Engineer: This site on an actinomycete 8-oxo-dGTP diphosphatase mixes acidic side chains with arginines, prolines and aromatic rings, many of them on loops. An antibody Fv has to meet both kinds of charge while covering the nonpolar surfaces between them.

The target sequence is: MAEHVVAVAAIVADGRALLAHRHPDREWYPDCWDLVGGHIDPGERPVDALRRECREELGIEVQDPIAVPMPSSDPAVEVHGFVVSSWSGTPTNLAPDEHDDLRWFGPDELDSLRLADPAILPVLTRVLRAQVGTDPSRIPLDGG

The starting Fv is: VH: QVQLQESGPGLVKPSQTLSLTCSFSGFSLSDVIVIGGWIRQPSGKGLEWLAYIRHDDFARYNPSLKSRLTISKDTSKNQVSLKITSVTAADTAVYFCAREIRHSFAYWGQGTLVTVSS VL: DIQMTQSTSSLSASVGDRVTITCRASQRILIFLAWYQQKPGKAVKLLIYYADKLESGVPSRFSGSGSGTDYTLTISSLQQEDFATYFCQQGFNGTFTFGQGTKLEIK

In silico complex, binder last:
Amino acid sequence: MAEHVVAVAAIVADGRALLAHRHPDREWYPDCWDLVGGHIDPGERPVDALRRECREELGIEVQDPIAVPMPSSDPAVEVHGFVVSSWSGTPTNLAPDEHDDLRWFGPDELDSLRLADPAILPVLTRVLRAQVGTDPSRIPLDGG
Amino acid sequence: QVQLQESGPGLVKPSQTLSLTCSFSGFSLSDVIVIGGWIRQPSGKGLEWLAYIRHDDFARYNPSLKSRLTISKDTSKNQVSLKITSVTAADTAVYFCAREIRHSFAYWGQGTLVTVSS
Amino acid sequence: DIQMTQSTSSLSASVGDRVTITCRASQRILIFLAWYQQKPGKAVKLLIYYADKLESGVPSRFSGSGSGTDYTLTISSLQQEDFATYFCQQGFNGTFTFGQGTKLEIK
């Protein structure tokens, strides 16, 4: 049984993914790049947790998130991943005690990052290269 | 090709401050978040991580040595520096600079020996 | 603080042998373990990252395994150039700690 059940957002635009840098004072995975997300509350659907976390941490209202398999290097963690390519609002760091930076990365930049969980790298790379290889103005996962 | 080169004083007297500089080539310090850090090795002993620094001057230190360490950078010179205060013979070591990638150290300098002796 | 223990400080072997070097963490570090080779007068070389991923340019006779707390570096057929000291390193949770090293000596 997983001890932690989380929802995470792979927020993508123009062939780049938005990552949040975990605050250096965090108990777990300090000073690492991570997807925006958090624990799914009891009785909460994963997609509703995703919307809540994006609102709370970034100030955005996500539109048409697409569920994707998202692995975890930690068997105690169950991850519900979503690709997010459409939203209203401008991503802003609303949780400065949890994250000290927000930044967009292209697929060729991801491999060198200190990621909180490097198992996400193949999924992120695949998502981003599909956007770049197809047409950067067209996002095949959400109609964007 | 990424290259790292340490520069240091060779000999330092006890109680003085040890200063080291690492020069980077093959990439710009402004292009990365976590730039790199320092690792040392006393003669005949293992490796000991000392510190790393980020592009925004945030630094993380080995907790056992934190009160004596200061890491800094100079982006215009593409350099990272380390100071160790109040040195003793226990600080005699080969000092390496290294670049951290993927929770490990992918690039290392050749190391510079610093001897603390009266 | 996460302690990394290499229980064997020195190991003797012959060219062609299969060699195994072990490393134990004082707590779970998942996949965040690396292996390094150090030869006298040479720069330290990364061999393995994320417990089992081979660094570019490292010969395929080197492999890593393990998860949780127990990790192994294997050299499948020892070569003359593999005489060196080998270190493990944890990179879990914002700090870095090295094992004490295992010196591999050629008979």

Analyst: All structures and binding outcomes here come from computation, with nothing measured. Numbering is sequential along each chain. H: and L: mark the antibody's heavy and light chains, and unprefixed residues are the target's. Each design is compared with the parent sequence, the best one so far.

Engineer: What does L:G94A do? L:Gly94, in CDR-L3, only grazes Pro30.

Analyst: It is predicted to strengthen binding and joins the parent sequence. L:Ala94 lightly touches Pro30, Asp31 and Arg114. Its methyl group may fill a little space or restrain a loop that glycine leaves flexible.

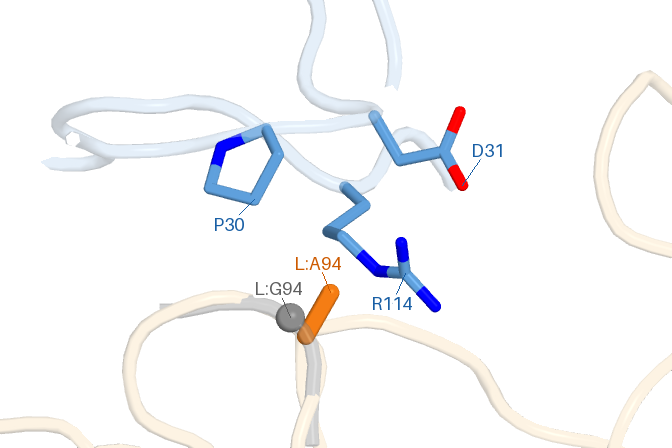
L:G94A is shown with Pro30, Asp31 and Arg114, with the old residue gray, the new one orange and target residues blue. In every panel, a dashed line is a polar contact in that particular model; the text counts only contacts that most of the models share.

Engineer: In CDR-H2, H:Arg60 hydrogen bonds to the backbone of Pro24. How does H:R60M fare?

Analyst: It ranks far worse. Methionine only brushes Pro24 and Asp31. Its side chain is long but cannot donate a hydrogen bond, which probably accounts for the loss.

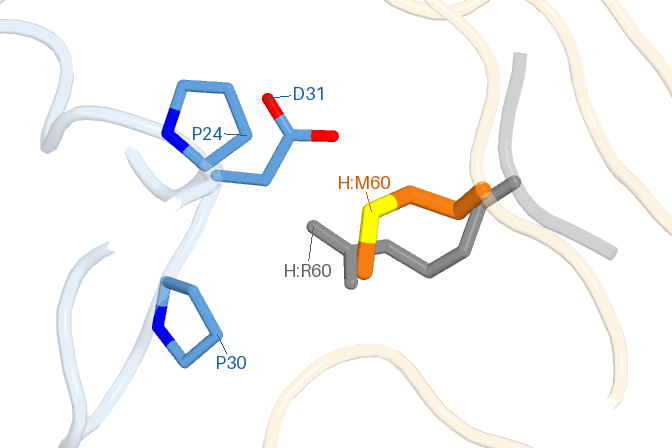
H:R60M is shown with Pro24, Pro30 and Asp31.

Engineer: What about L:I31M? In CDR-L1, L:Ile31 rests against Ser73 and Pro118.

Analyst: Predicted affinity is much lower. The design has no reliable pose, so its contacts cannot explain why. A compact, branched side chain may suit this spot better than a flexible one.

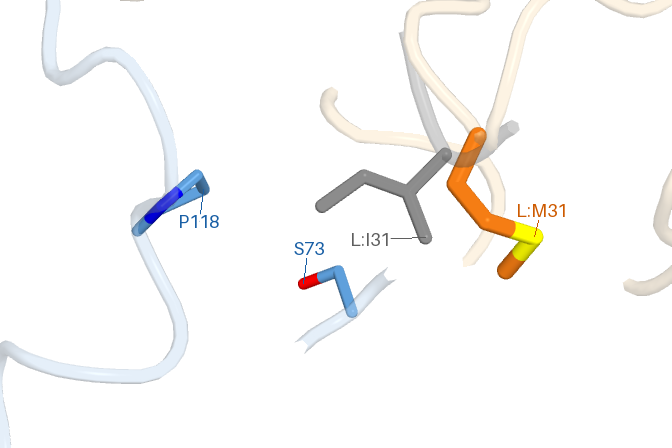
L:I31M is overlaid on the parent's pose, with Ser73 and Pro118.

Engineer: Take H:I33T + L:N93D. In the parent, H:Ile33 of CDR-H1 lies against His21, Trp33 and Arg103. L:Asn93 of CDR-L3 hydrogen bonds to the backbones of Glu27 and Tyr29 and contacts Trp28 and Pro30.

Analyst: The pair ranks better, and both mutations are carried forward. H:Thr33 stays against Trp33 and adds a hydrogen bond to it, while L:Asp93 retains only a faint touch on Pro30. Elsewhere, L:Arg28 gains a salt bridge to Asp74, L:Phe32 leaves Tyr29, and L:Phe92 leaves Trp28. The new polar contacts may outweigh the losses, but this design cannot divide the credit.

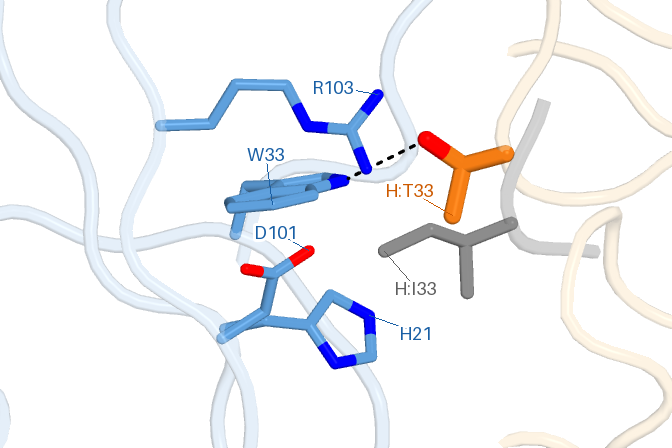
H:I33T is shown with His21, Trp33, Asp101 and Arg103.

Engineer: And H:T33I alone, putting isoleucine back where threonine bonds to Trp33?

Analyst: That is strongly disfavored by the calculation. Isoleucine still contacts Trp33 but makes no hydrogen bond. Threonine therefore matters in this background, perhaps through its hydroxyl, its smaller size or both.

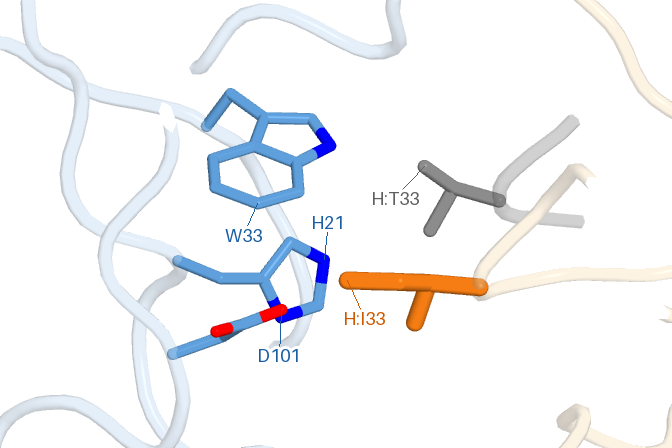
H:T33I is shown with His21, Trp33 and Asp101.

Engineer: H:His103, in CDR-H3, leans on Arg114 and hydrogen bonds to the Leu115 backbone. What happens with H:H103L?

Analyst: The design is predicted to bind worse. Leucine keeps the Arg114 contact, and H:Val34 gains one, but the bond to Leu115 disappears. Nonpolar contact seems an incomplete substitute for histidine's polar ring.

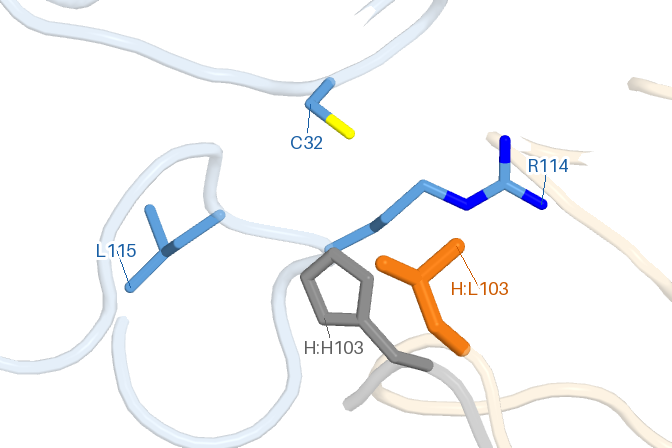
H:H103L is shown with Cys32, Arg114 and Leu115.

Engineer: H:R102Y + L:R28N replaces two arginines. H:Arg102, in CDR-H3, sits against Asp111 and Ser112 and forms a salt bridge with Asp111. L:Arg28, in CDR-L1, pairs with Asp74.

Analyst: Together they are predicted to weaken binding greatly. Tyrosine just skims Asp111, and asparagine has no lasting contact. H:Tyr52 also loses its hydrogen bond and packing with Arg114, while L:Leu30 picks up Tyr29. Losing both salt bridges is the likely cost, though their shares are not separable here.

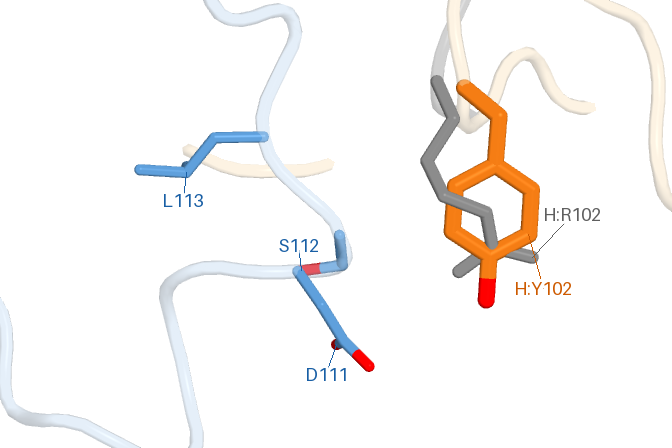
H:R102Y is shown with Asp111, Ser112 and Leu113.

Engineer: L:Asp93 makes only glancing contact with Pro30. How does L:D93G compare?

Analyst: It ranks far below the parent sequence, and no dependable pose emerges to explain it. Glycine may loosen CDR-L3, so a residue with little direct contact could still matter for loop shape.

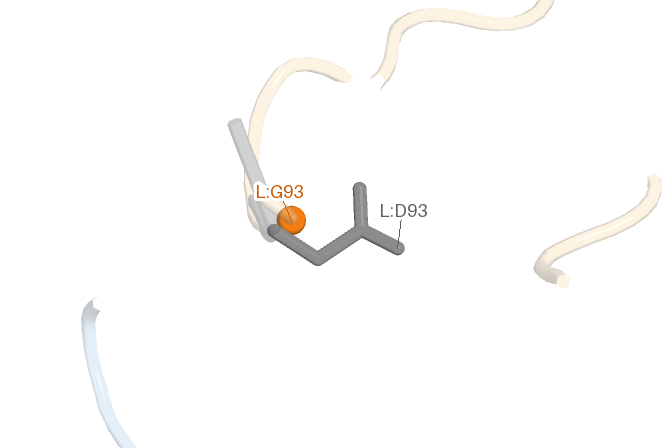
L:D93G is overlaid on the parent's pose, with no target residue near enough to draw.

Engineer: What of H:H55Y + L:A94G? H:His55, in CDR-H2, hydrogen bonds to Arg103, and L:Ala94 now sits against Pro30.

Analyst: Predicted affinity is far lower. The pose shifts, and neither new residue keeps a consistent contact. Tyrosine may be too large for histidine's place, and glycine ranks below alanine in the earlier comparison, so either mutation could contribute.

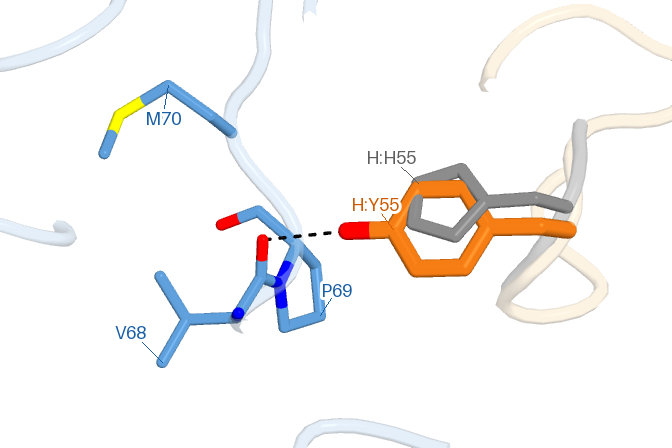
H:H55Y is shown with Val68, Pro69 and Met70, with the parent overlaid on the new pose.

Engineer: L:R28S changes only the arginine that pairs with Asp74. Where does it land?

Analyst: It ranks worse. Serine makes no stable contact. H:Tyr52 lets go of Arg114 and H:Ile101 of Ser112, although L:Leu30 gains Tyr29. Like asparagine, serine probably lacks the reach and charge to engage Asp74.

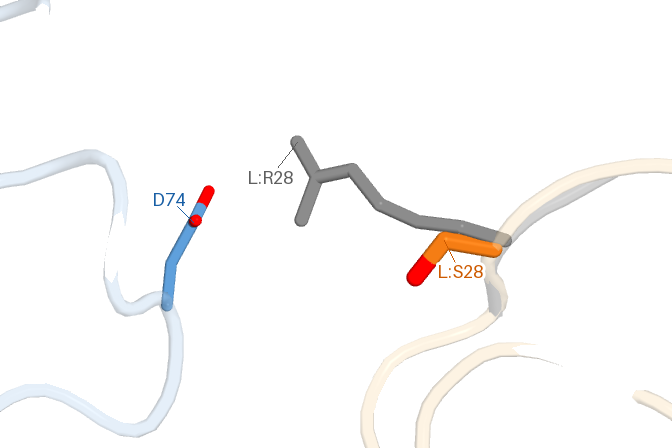
L:R28S is shown with Asp74.

Engineer: And H:R102Y by itself, at the arginine contacting Asp111 and Ser112?

Analyst: That design is predicted to bind much worse. Tyrosine hardly reaches Asp111, and the salt bridge is gone. This mutation suffices for a large loss, suggesting that Asp111 needs a positive partner.

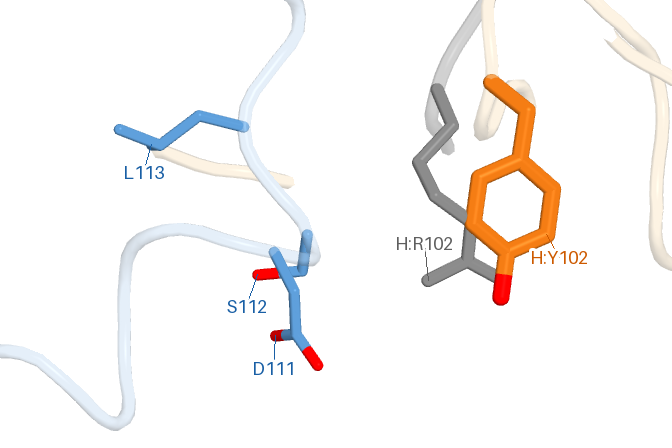
H:R102Y alone is shown with Asp111, Ser112 and Leu113.

Engineer: H:F58I + L:F32V swaps two rings for branched side chains. H:Phe58, in CDR-H2, covers Pro24, and L:Phe32, in CDR-L1, covers Pro118.

Analyst: The combination is disfavored by the calculation. Isoleucine only grazes Pro24 and valine has no persistent contact, while L:Leu30 gains Tyr29. Aromatic faces often stack well on proline, which may be what is missed, but neither mutation is isolated.

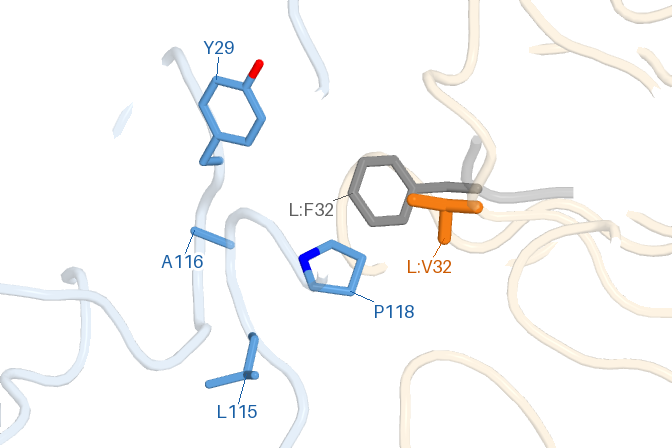
L:F32V is shown with Tyr29, Leu115, Ala116 and Pro118.

Engineer: In CDR-L3, L:Phe92 lies against Tyr29. What does L:F92M give?

Analyst: It is predicted to weaken binding. Methionine touches Tyr29 and Arg114 only lightly, although L:Phe32 now reaches Tyr29. A rigid ring probably complements that tyrosine better than a flexible chain does.

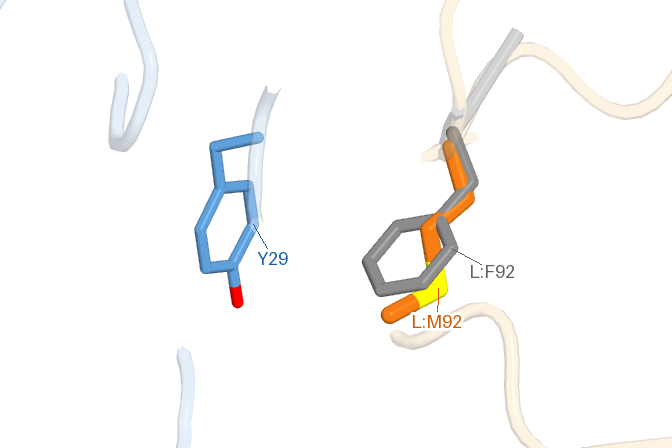
L:F92M is shown with Tyr29.

Engineer: Consider H:E100K + L:A94V. H:Glu100, in CDR-H3, forms a salt bridge with Arg114, and L:Ala94 contacts Pro30.

Analyst: This ranks far worse. In a shifted pose, lysine brushes Asp111 and valine finds no steady partner. H:Tyr52 loses Arg114, and H:Arg60 loses its bond to Pro24. Lysine would plausibly repel Arg114, and valine may crowd the space that alanine fits, but the two effects cannot be told apart.

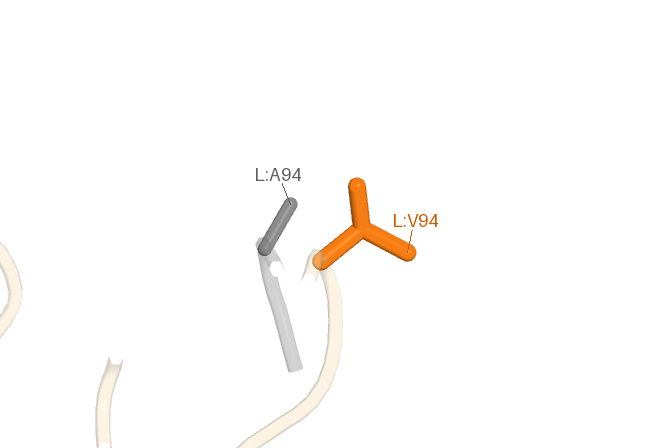
L:A94V is shown with the parent overlaid on the new pose and no target residue near enough to draw.

Engineer: How about H:R102Y + L:F92M, changing the partners of Asp111 and Tyr29 together?

Analyst: Predicted affinity is much lower, even though both new side chains settle against those residues. H:Tyr52 gains packing on Asp31 and L:Phe32 on Tyr29. However, the salt bridges to Asp111 and Asp74 vanish, as does the hydrogen bond between H:Tyr52 and Arg114. Added packing apparently cannot repay those polar losses.

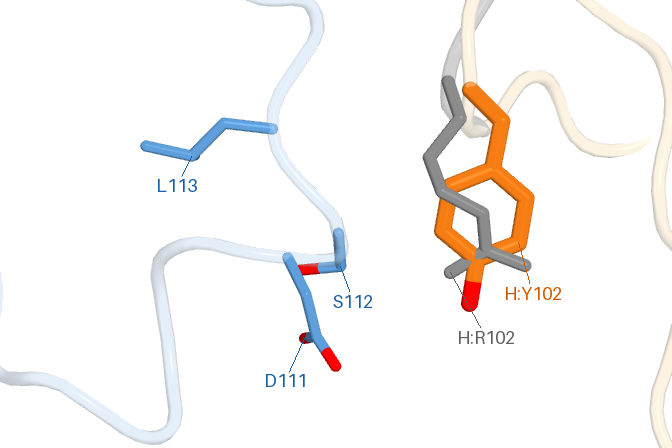
H:R102Y, from the design that includes L:F92M, is shown with Asp111, Ser112 and Leu113.

Engineer: H:Asp56, in CDR-H2, has no consistent target contact in the parent. What does H:D56N do?

Analyst: It is favored by the calculation and enters the parent sequence. Asparagine has no consistent contact either, but H:Val32 now packs against Trp33, H:Arg54 against His21 and H:Phe58 against Asp31. In the starting model, H:Asp56 lies near Asp100, so a neutral amide of similar size may relieve repulsion and let its neighbors settle.

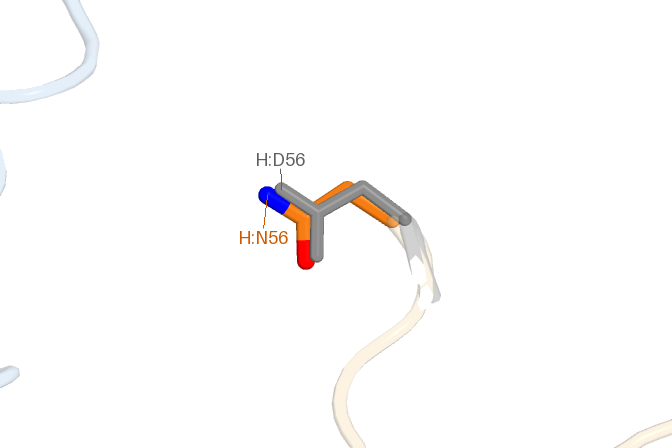
H:D56N is shown with no target residue near enough to draw.

Engineer: In the same loop, H:Arg54 packs against and hydrogen bonds to His21, and forms salt bridges with Asp31 and Asp100. What about H:R54H?

Analyst: It is predicted to bind far worse, with no trustworthy pose to inspect. Histidine is shorter and mostly neutral, so it probably cannot bridge the two aspartates.

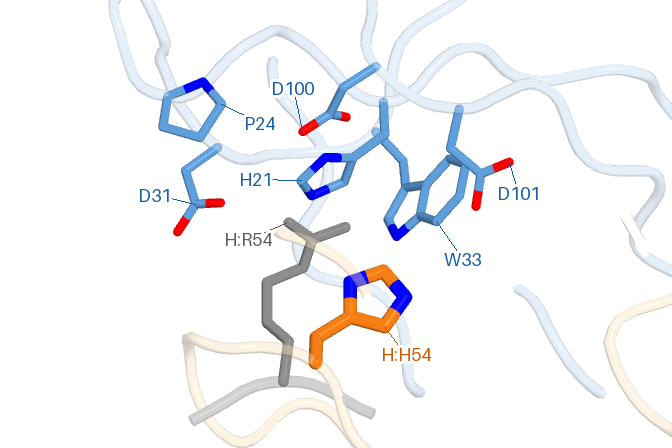
H:R54H is shown with His21, Pro24, Asp31, Trp33, Asp100 and Asp101.

Engineer: Which design is best overall?

Analyst: It is H:I33T + H:D56N + L:N93D + L:G94A, which ranks far better than the start and has a confidently predicted interface.

Its sequence is: VH: QVQLQESGPGLVKPSQTLSLTCSFSGFSLSDVTVIGGWIRQPSGKGLEWLAYIRHNDFARYNPSLKSRLTISKDTSKNQVSLKITSVTAADTAVYFCAREIRHSFAYWGQGTLVTVSS VL: DIQMTQSTSSLSASVGDRVTITCRASQRILIFLAWYQQKPGKAVKLLIYYADKLESGVPSRFSGSGSGTDYTLTISSLQQEDFATYFCQQGFDATFTFGQGTKLEIK

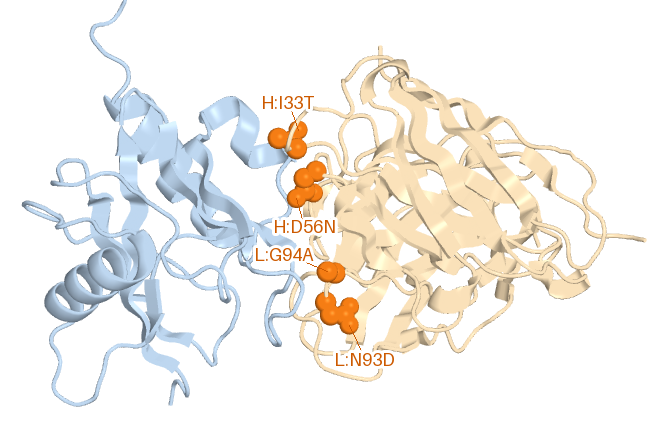
The whole final complex is shown with the target pale blue, the antibody pale orange and side chains that differ from the start as orange spheres.

Engineer: So what does this target want from a binder?

Analyst: The predictions favor long, complementary charges: H:Arg54 for Asp31 and Asp100, H:Arg102 for Asp111, and L:Arg28 for Asp74. They also favor side chains that hydrogen bond to the target's backbone, H:Arg60 at Pro24 and H:His103 at Leu115. H:Glu100 at Arg114 and H:His55 at Arg103 fit this polar pattern, though their evidence comes from paired mutations. H:Tyr52 bonds to Asp31 and Arg114 but is never varied.

For the nonpolar patches, the preference is aromatic L:Phe92 on Tyr29, branched L:Ile31 on Pro118 and, judged as a pair, the rings of H:Phe58 and L:Phe32 on prolines. Small residues count too, with alanine favored over glycine at L:94 and threonine over isoleucine at H:33. In the final model that threonine contacts Leu113 instead of Trp33, so its hydrogen bond is an uncertain explanation.

The calculations argue against trading salt bridges or side-chain hydrogen bonds in the heavy-chain loops for packing alone, and against glycine at L:93 or L:94. They also suggest keeping like charges apart, with neutral asparagine preferred to aspartate at H:56, near Asp100.